# Single edits to a minibinder against a fungal cyclo-ligase

A glutamate in a surface loop is the lone acidic residue at the site examined here, on 5-formyltetrahydrofolate cyclo-ligase from Pucciniales. The site joins that loop to a largely nonpolar helical stretch near the N-terminus.

Target sequence: MATSSSAMGMGVTTLKSVLRKQIRTNLSQLDETSIIQQSKSVCKIIKESNWYTSSKKIGCYLSMKNGELRTDEIILDAFSSGKEVYIPYCSSKTEMRMLRLENQSGFSNLLINRWGVREYLPSQVSTFESVDESLDLLLMPGLGFDRSGGRLGHGRGYYDRYLSKLKASSNDSQTPMPLLVGLGLTEQILPIGLELPTCETDHNLDLLVGPEGLIKFSTFSS

Starting minibinder, 64 residues: MSRRKRRRRREQLRVLVPYVERQVDRIVREHRDSGRSPAELASALSRLIIIALQAAIQILEEAD

Backbone model:
Amino acid sequence: MATSSSAMGMGVTTLKSVLRKQIRTNLSQLDETSIIQQSKSVCKIIKESNWYTSSKKIGCYLSMKNGELRTDEIILDAFSSGKEVYIPYCSSKTEMRMLRLENQSGFSNLLINRWGVREYLPSQVSTFESVDESLDLLLMPGLGFDRSGGRLGHGRGYYDRYLSKLKASSNDSQTPMPLLVGLGLTEQILPIGLELPTCETDHNLDLLVGPEGLIKFSTFSS
Amino acid sequence: MSRRKRRRRREQLRVLVPYVERQVDRIVREHRDSGRSPAELASALSRLIIIALQAAIQILEEAD
Repeated sequence: MATSSSAMGMGVTTLKSVLRKQIRTNLSQLDETSIIQQSKSVCKIIKESNWYTSSKKIGCYLSMKNGELRTDEIILDAFSSGKEVYIPYCSSKTEMRMLRLENQSGFSNLLINRWGVREYLPSQVSTFESVDESLDLLLMPGLGFDRSGGRLGHGRGYYDRYLSKLKASSNDSQTPMPLLVGLGLTEQILPIGLELPTCETDHNLDLLVGPEGLIKFSTFSS
Repeated sequence: MSRRKRRRRREQLRVLVPYVERQVDRIVREHRDSGRSPAELASALSRLIIIALQAAIQILEEAD
């Protein structure tokens, strides 16, 4: 029945809403020292992984001070290793693009906004060509992760819409998708066996890296 | 409350039952197979129960 299909979608949305609230509450209680320690552990795992060391073009989010895994060390390592680094830029309420950071100096000079996140000034963005390059690797944030490749975003859908566009372009141009890697604090990773509710627009990860190790999902081919 | 809204609310609540059943089965199986502690099993089940109850409350409050 059409009503059943609509009600099923609203049920999943409600489950996601409840989960987001619970995870945000847990994260709000996490102190900075724990976030720093966990971030160092994850960075070490990434730097030692062949899928990272062999990558040339990476996408990586600019982390908030609290509530997510910090990416500064990863970005600095990528530059020192001669990689091209791309960062997300939300050009509208619904569209996210990837913009290339020219170098380490450009990263270090970004201003930190009121949420503790580095970002371009609007005047800086007008001078860059926005390019959705063929990335080897995309390091992705999330509010929560399960141990089966599920990722729960903050509810705005930026990454899922971006990945859908990338998938469509990949099919048309025969360009491979980037490796999708979630980065999570322990508090963002659900207990073994508990899976996130899913819908058709969600994209699964290839890998999840947390401070205790990494999980390869069925979509990870090498 | 209209008949259409009451039916929609009932259908939303019905989504929770199969979700909970699937997650209980998975959690129990994974913990049995992994040899993880009873405390870890209890924690996962407790998390699931709280999620389901809070979702049911949100659906029933109609302001949603």

All structures were modeled, and every effect on binding is a prediction drawn from them, not a measurement. Each step made one edit to the baseline, the best design up to that point. The binder's first helix met the target's N-terminal region and the loop around E195, while its second lay against target residues from T14 to Q22 and the same loop.

## Q58N

Relative to the baseline, Q58N seemed to strongly disfavor complex formation and was discarded. Q58, in the second helix, had rested against target T14. Asparagine keeps the amide but is one methylene shorter, so reach may have mattered. The variant had no reliable modeled placement, however, leaving the cause uncertain.

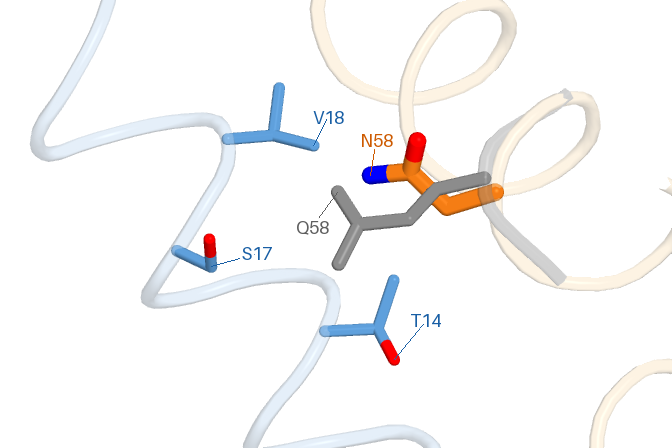
Q58N laid onto the earlier design's pose near target T14, S17 and V18, with the old side chain gray, the new one orange and target residues blue. In every panel, a dashed line is a polar contact in that particular model; the description keeps to bonds found in a majority of the models.

## Q23N

The modeled complex suggested that Q23N tightened binding greatly, and it became the baseline. In the first helix, Q23 had hydrogen-bonded to the backbone of target E195. N23 kept that bond and also lay against target L194, while binder V15 gained contact with target G11. The shorter amide probably let the helix sit more snugly against the loop.

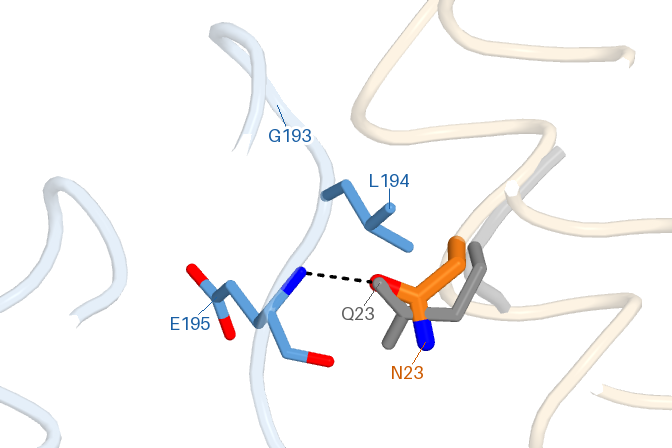
Q23N beside target G193, L194 and E195.

## R8G

With R8G, predicted affinity held about steady, and the edit was not kept. R8, early in the first helix, had hydrogen-bonded to target S6, whereas glycine only grazed target A7. That peripheral bond apparently contributed little.

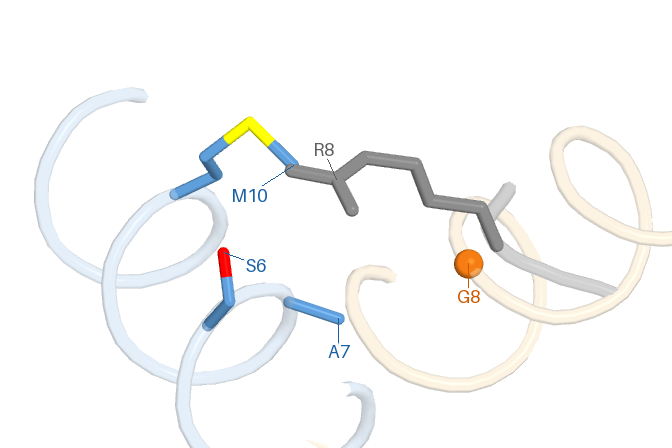
R8G beside target S6, A7 and M10.

## I27Y

I27Y sharply weakened predicted affinity and was dropped. I27, in the first helix, had lain against target G193 and L194, and tyrosine reached I192 as well. Binder A55 gained target T14, but binder R36 lost target I192 and binder R47 lost target L194. The bulky ring may have displaced its neighbors, outweighing any relief from R36 moving away from the similarly charged target R147.

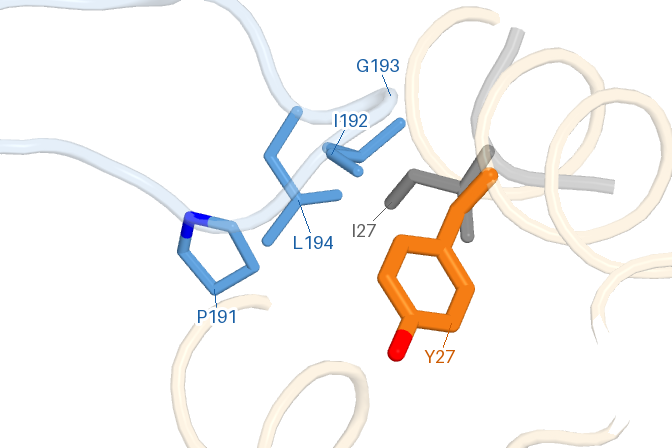
I27Y beside target P191, I192, G193 and L194.

## E11D

Predicted binding after E11D was on par with the baseline, which stood. E11, in the first helix, had touched target A7, and aspartate touched both A7 and S4. With the charge conserved, this small adjustment at the interface's edge seemed unimportant.

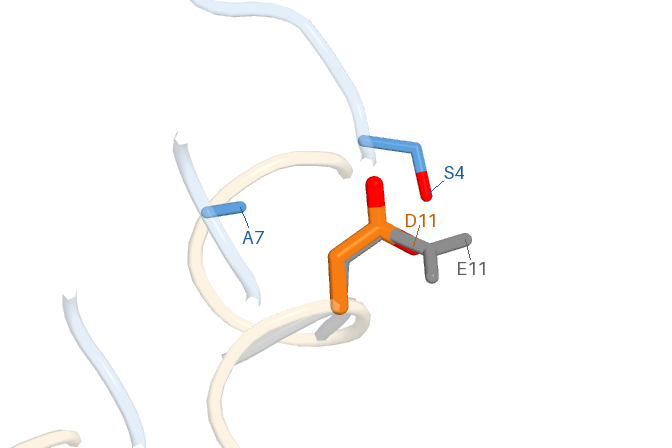
E11D beside target S4 and A7.

## I27T

I27T was probably indistinguishable from the baseline in modeled binding and was not retained. Threonine gave up isoleucine's contact with target L194, stayed against G193 and hydrogen-bonded to its backbone. The bond may have offset the lost nonpolar contact. Together with I27Y, this suggested that size mattered more here than polarity.

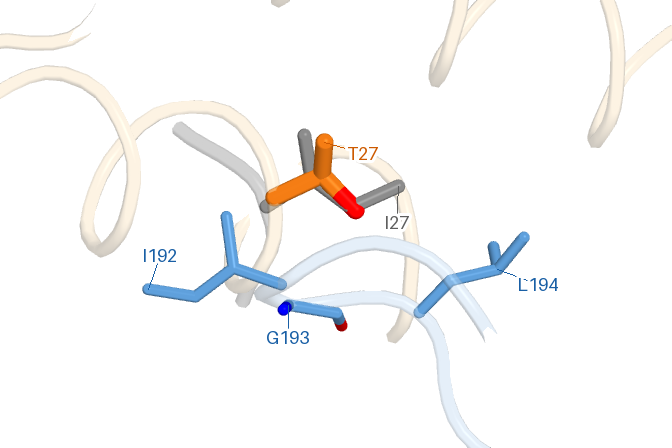
I27T beside target I192, G193 and L194.

## R47Y

Compared with the baseline, R47Y appeared to favor the modeled complex and was carried forward. R47, in the second helix, had hydrogen-bonded to target Q22 and touched L194. Tyrosine lost the bond but settled against Q22, L190, P191 and L194, a mostly nonpolar pocket that plausibly suited a ring better than a charged group. Elsewhere, binder R8 met target M10, and binder R36 no longer sat near the positive charge of target R147.

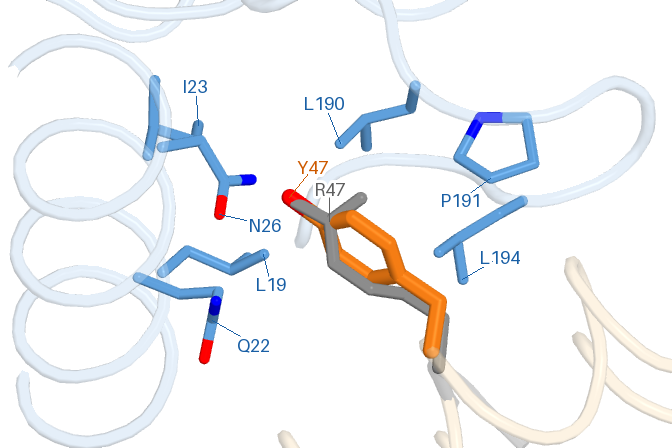
R47Y among target Q22, L190, P191 and L194.

## Q58E

The model suggested that Q58E left binding essentially unchanged, so Q58 stayed. Glutamate exchanged contact with target T14 for a salt bridge to K21, while binder R8 lost target M10. Exposed salt bridges often yield little because both partners must shed water. Unlike asparagine, glutamate preserved glutamine's length, which may explain why it was tolerated.

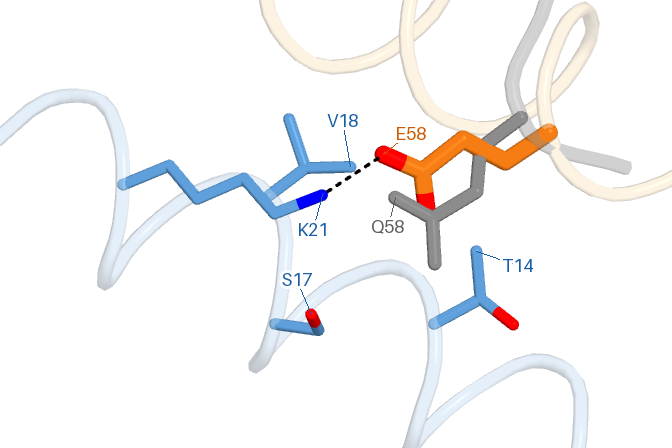
Q58E beside target T14, V18 and K21.

## I51K

When the binder carried I51K, its predicted affinity fell steeply, and the edit was rejected. I51, in the second helix, had nestled against target V18, L19 and Q22. Lysine kept all three contacts and added a hydrogen bond to Q22. Binder Y47 gained target L19, but binder V15 and A44 lost target M8 and P191, respectively. Placing a charge against this largely hydrophobic surface probably cost more than the bond repaid.

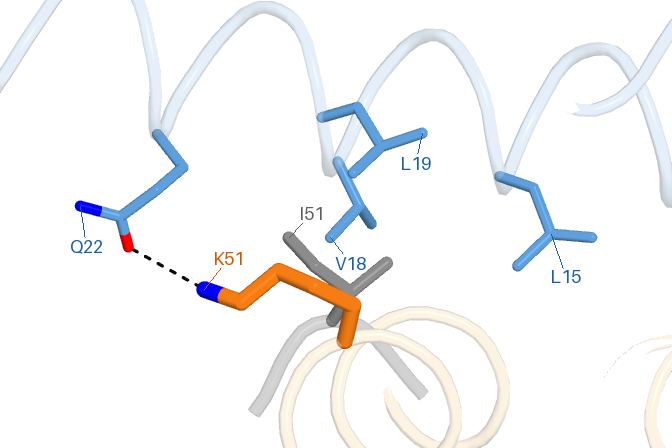
I51K beside target V18, L19 and Q22.

## E62D

E62D left predicted affinity much as it was and was not adopted. Neither acid made a persistent target contact from the binder's C-terminal tail, so shortening the side chain presumably had little to disturb.

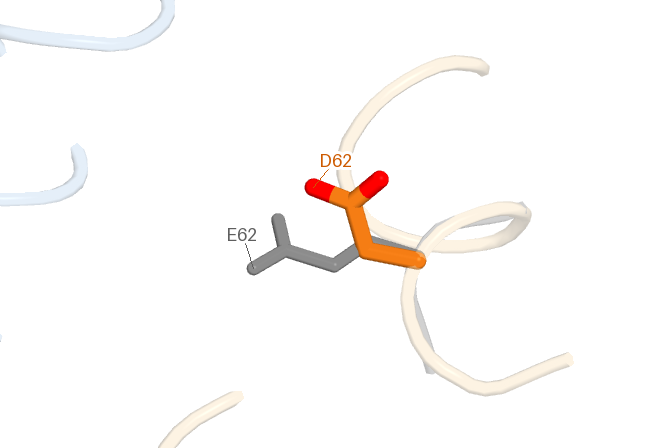
E62D, with no target residue close enough to be drawn.

## Q54E

Modeled binding after Q54E was comparable to that of the baseline, which was retained. Both residues leaned on target V18 from the second helix. That contact probably relied on the methylene groups they share, making the terminal charge incidental.

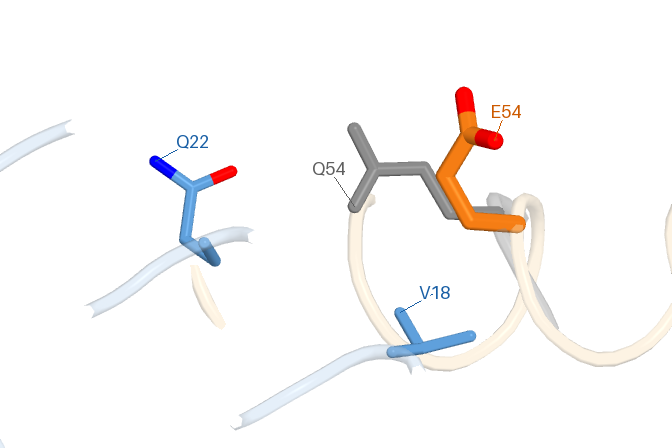
Q54E beside target V18 and Q22.

## R8L

R8L probably matched the baseline in predicted binding and was set aside. Arginine had lain against target M10, but leucine only brushed A7. Although nonpolar, it did not take over the methionine contact, whose loss seemed to cost little.

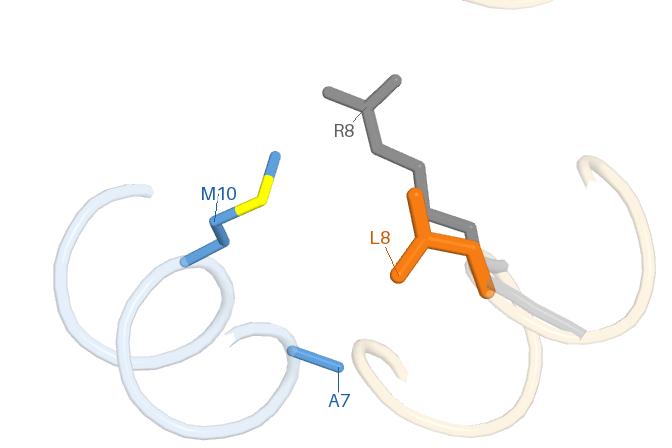
R8L beside target A7 and M10.

## Y19L

Against the baseline, Y19L seemed to heavily disfavor the modeled complex and was discarded. Y19, in the first helix, had bridged both parts of the site, touching target L15 and P197 and hydrogen-bonding to the E195 backbone. Leucine kept only L15. Binder Y47 also lost target Q22, though binder V15 gained target A7. Lacking tyrosine's reach and hydroxyl, leucine probably could not anchor the loop.

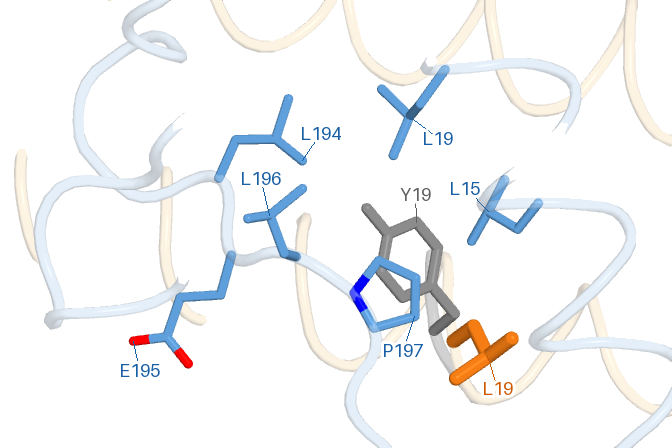
Y19L beside target L15, E195 and P197.

## R8I

The modeled complex indicated that R8I did not appreciably change binding, and R8 remained. Isoleucine touched target A2 instead of M10. Glycine, leucine and isoleucine had all proved interchangeable with arginine, suggesting that this position bore little of the interaction.

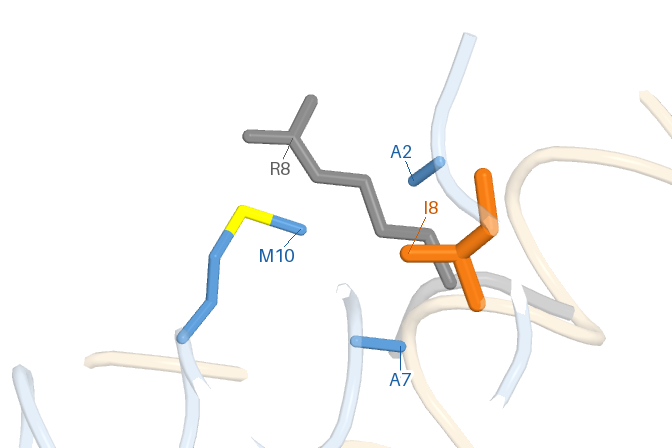
R8I beside target A2, A7 and M10.

## N23V

With N23V in place, predicted affinity fell, so N23 was kept. Valine still touched target L194 but could not hydrogen-bond to the E195 backbone through its side chain. Binder L48 also lost target L194, and binder R36 returned near the like charge of target R147. Since glutamine had offered the bond and valine the nonpolar contact, asparagine's advantage probably lay in providing both.

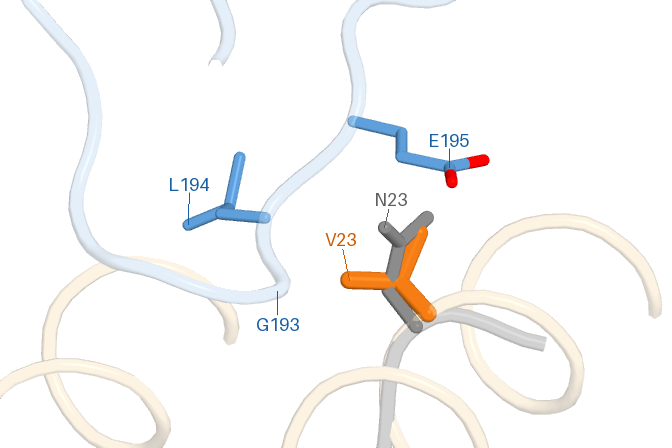
N23V beside target G193, L194 and E195.

## L53R

L53R improved predicted affinity and became the baseline. Neither leucine nor arginine touched the target consistently from this position in the second helix. Elsewhere, binder Q12 gained a hydrogen bond to target T14 and binder V15 met target V12, while binder I27 and A44 lost target L194 and P191, respectively. These mixed, indirect changes did not clearly explain the gain.

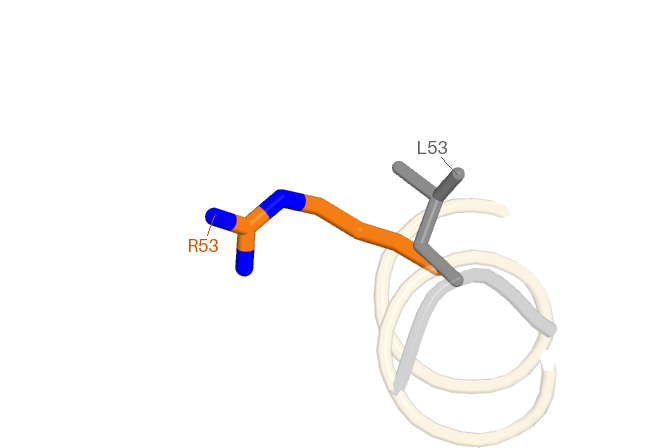
L53R, with no target residue close enough to be drawn.

## E11V

For a binder carrying E11V, predicted affinity stayed about level, and the edit was not taken up. Valine touched target A7 as glutamate had, while binder Q12 lost target G11. Considered alongside E11D, this implied that neither charge nor length was critical here.

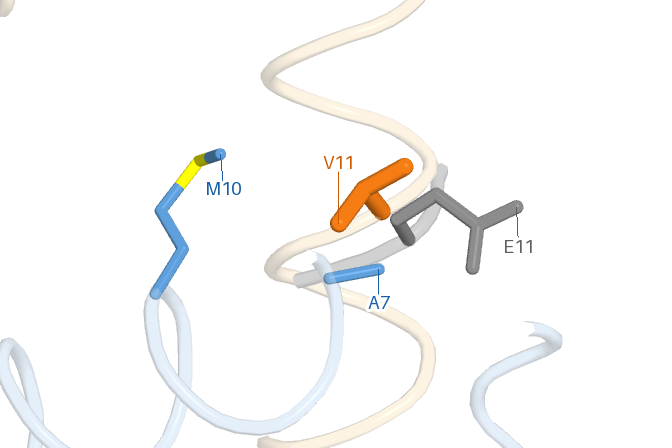
E11V beside target A7 and M10.

## The resulting design and its interface

The best design combined Q23N, R47Y and L53R. Its interface was modeled with confidence, and it was predicted to bind far better than the starting design.

Final sequence: MSRRKRRRRREQLRVLVPYVERNVDRIVREHRDSGRSPAELASALSYLIIIARQAAIQILEEAD

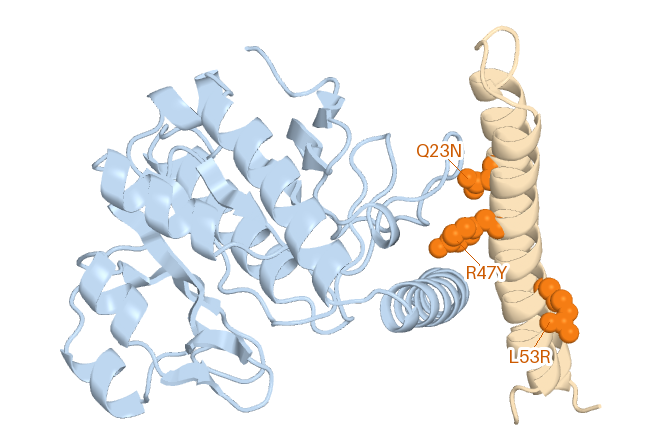
The whole final complex, with the target pale blue, the binder pale orange and side chains that differ from the start as orange spheres.

The predictions favored a binder that held the target's loop and adjacent helix together. Binder positions 19, 23, 47 and 51 appeared to carry the interface. They called for tyrosine at 19 to span target L15 and P197, and a short amide at 23 beside target L194, with both bonding to the E195 backbone. Position 47 preferred an aromatic ring against target L190, P191 and L194, and 51 a nonpolar side chain against target V18 and L19.

Binder position 27 suited a compact, branched residue, and 58 one of glutamine's length. Arginine was favored at 53 for unclear reasons, while 8, 11, 54 and 62 tolerated every substitution tried. The models argued against a bulky ring at 27, a positive charge at 51, a shortened amide at 58, and nonpolar replacements at 19 or 23 that surrendered the hydrogen bonds to the target's backbone.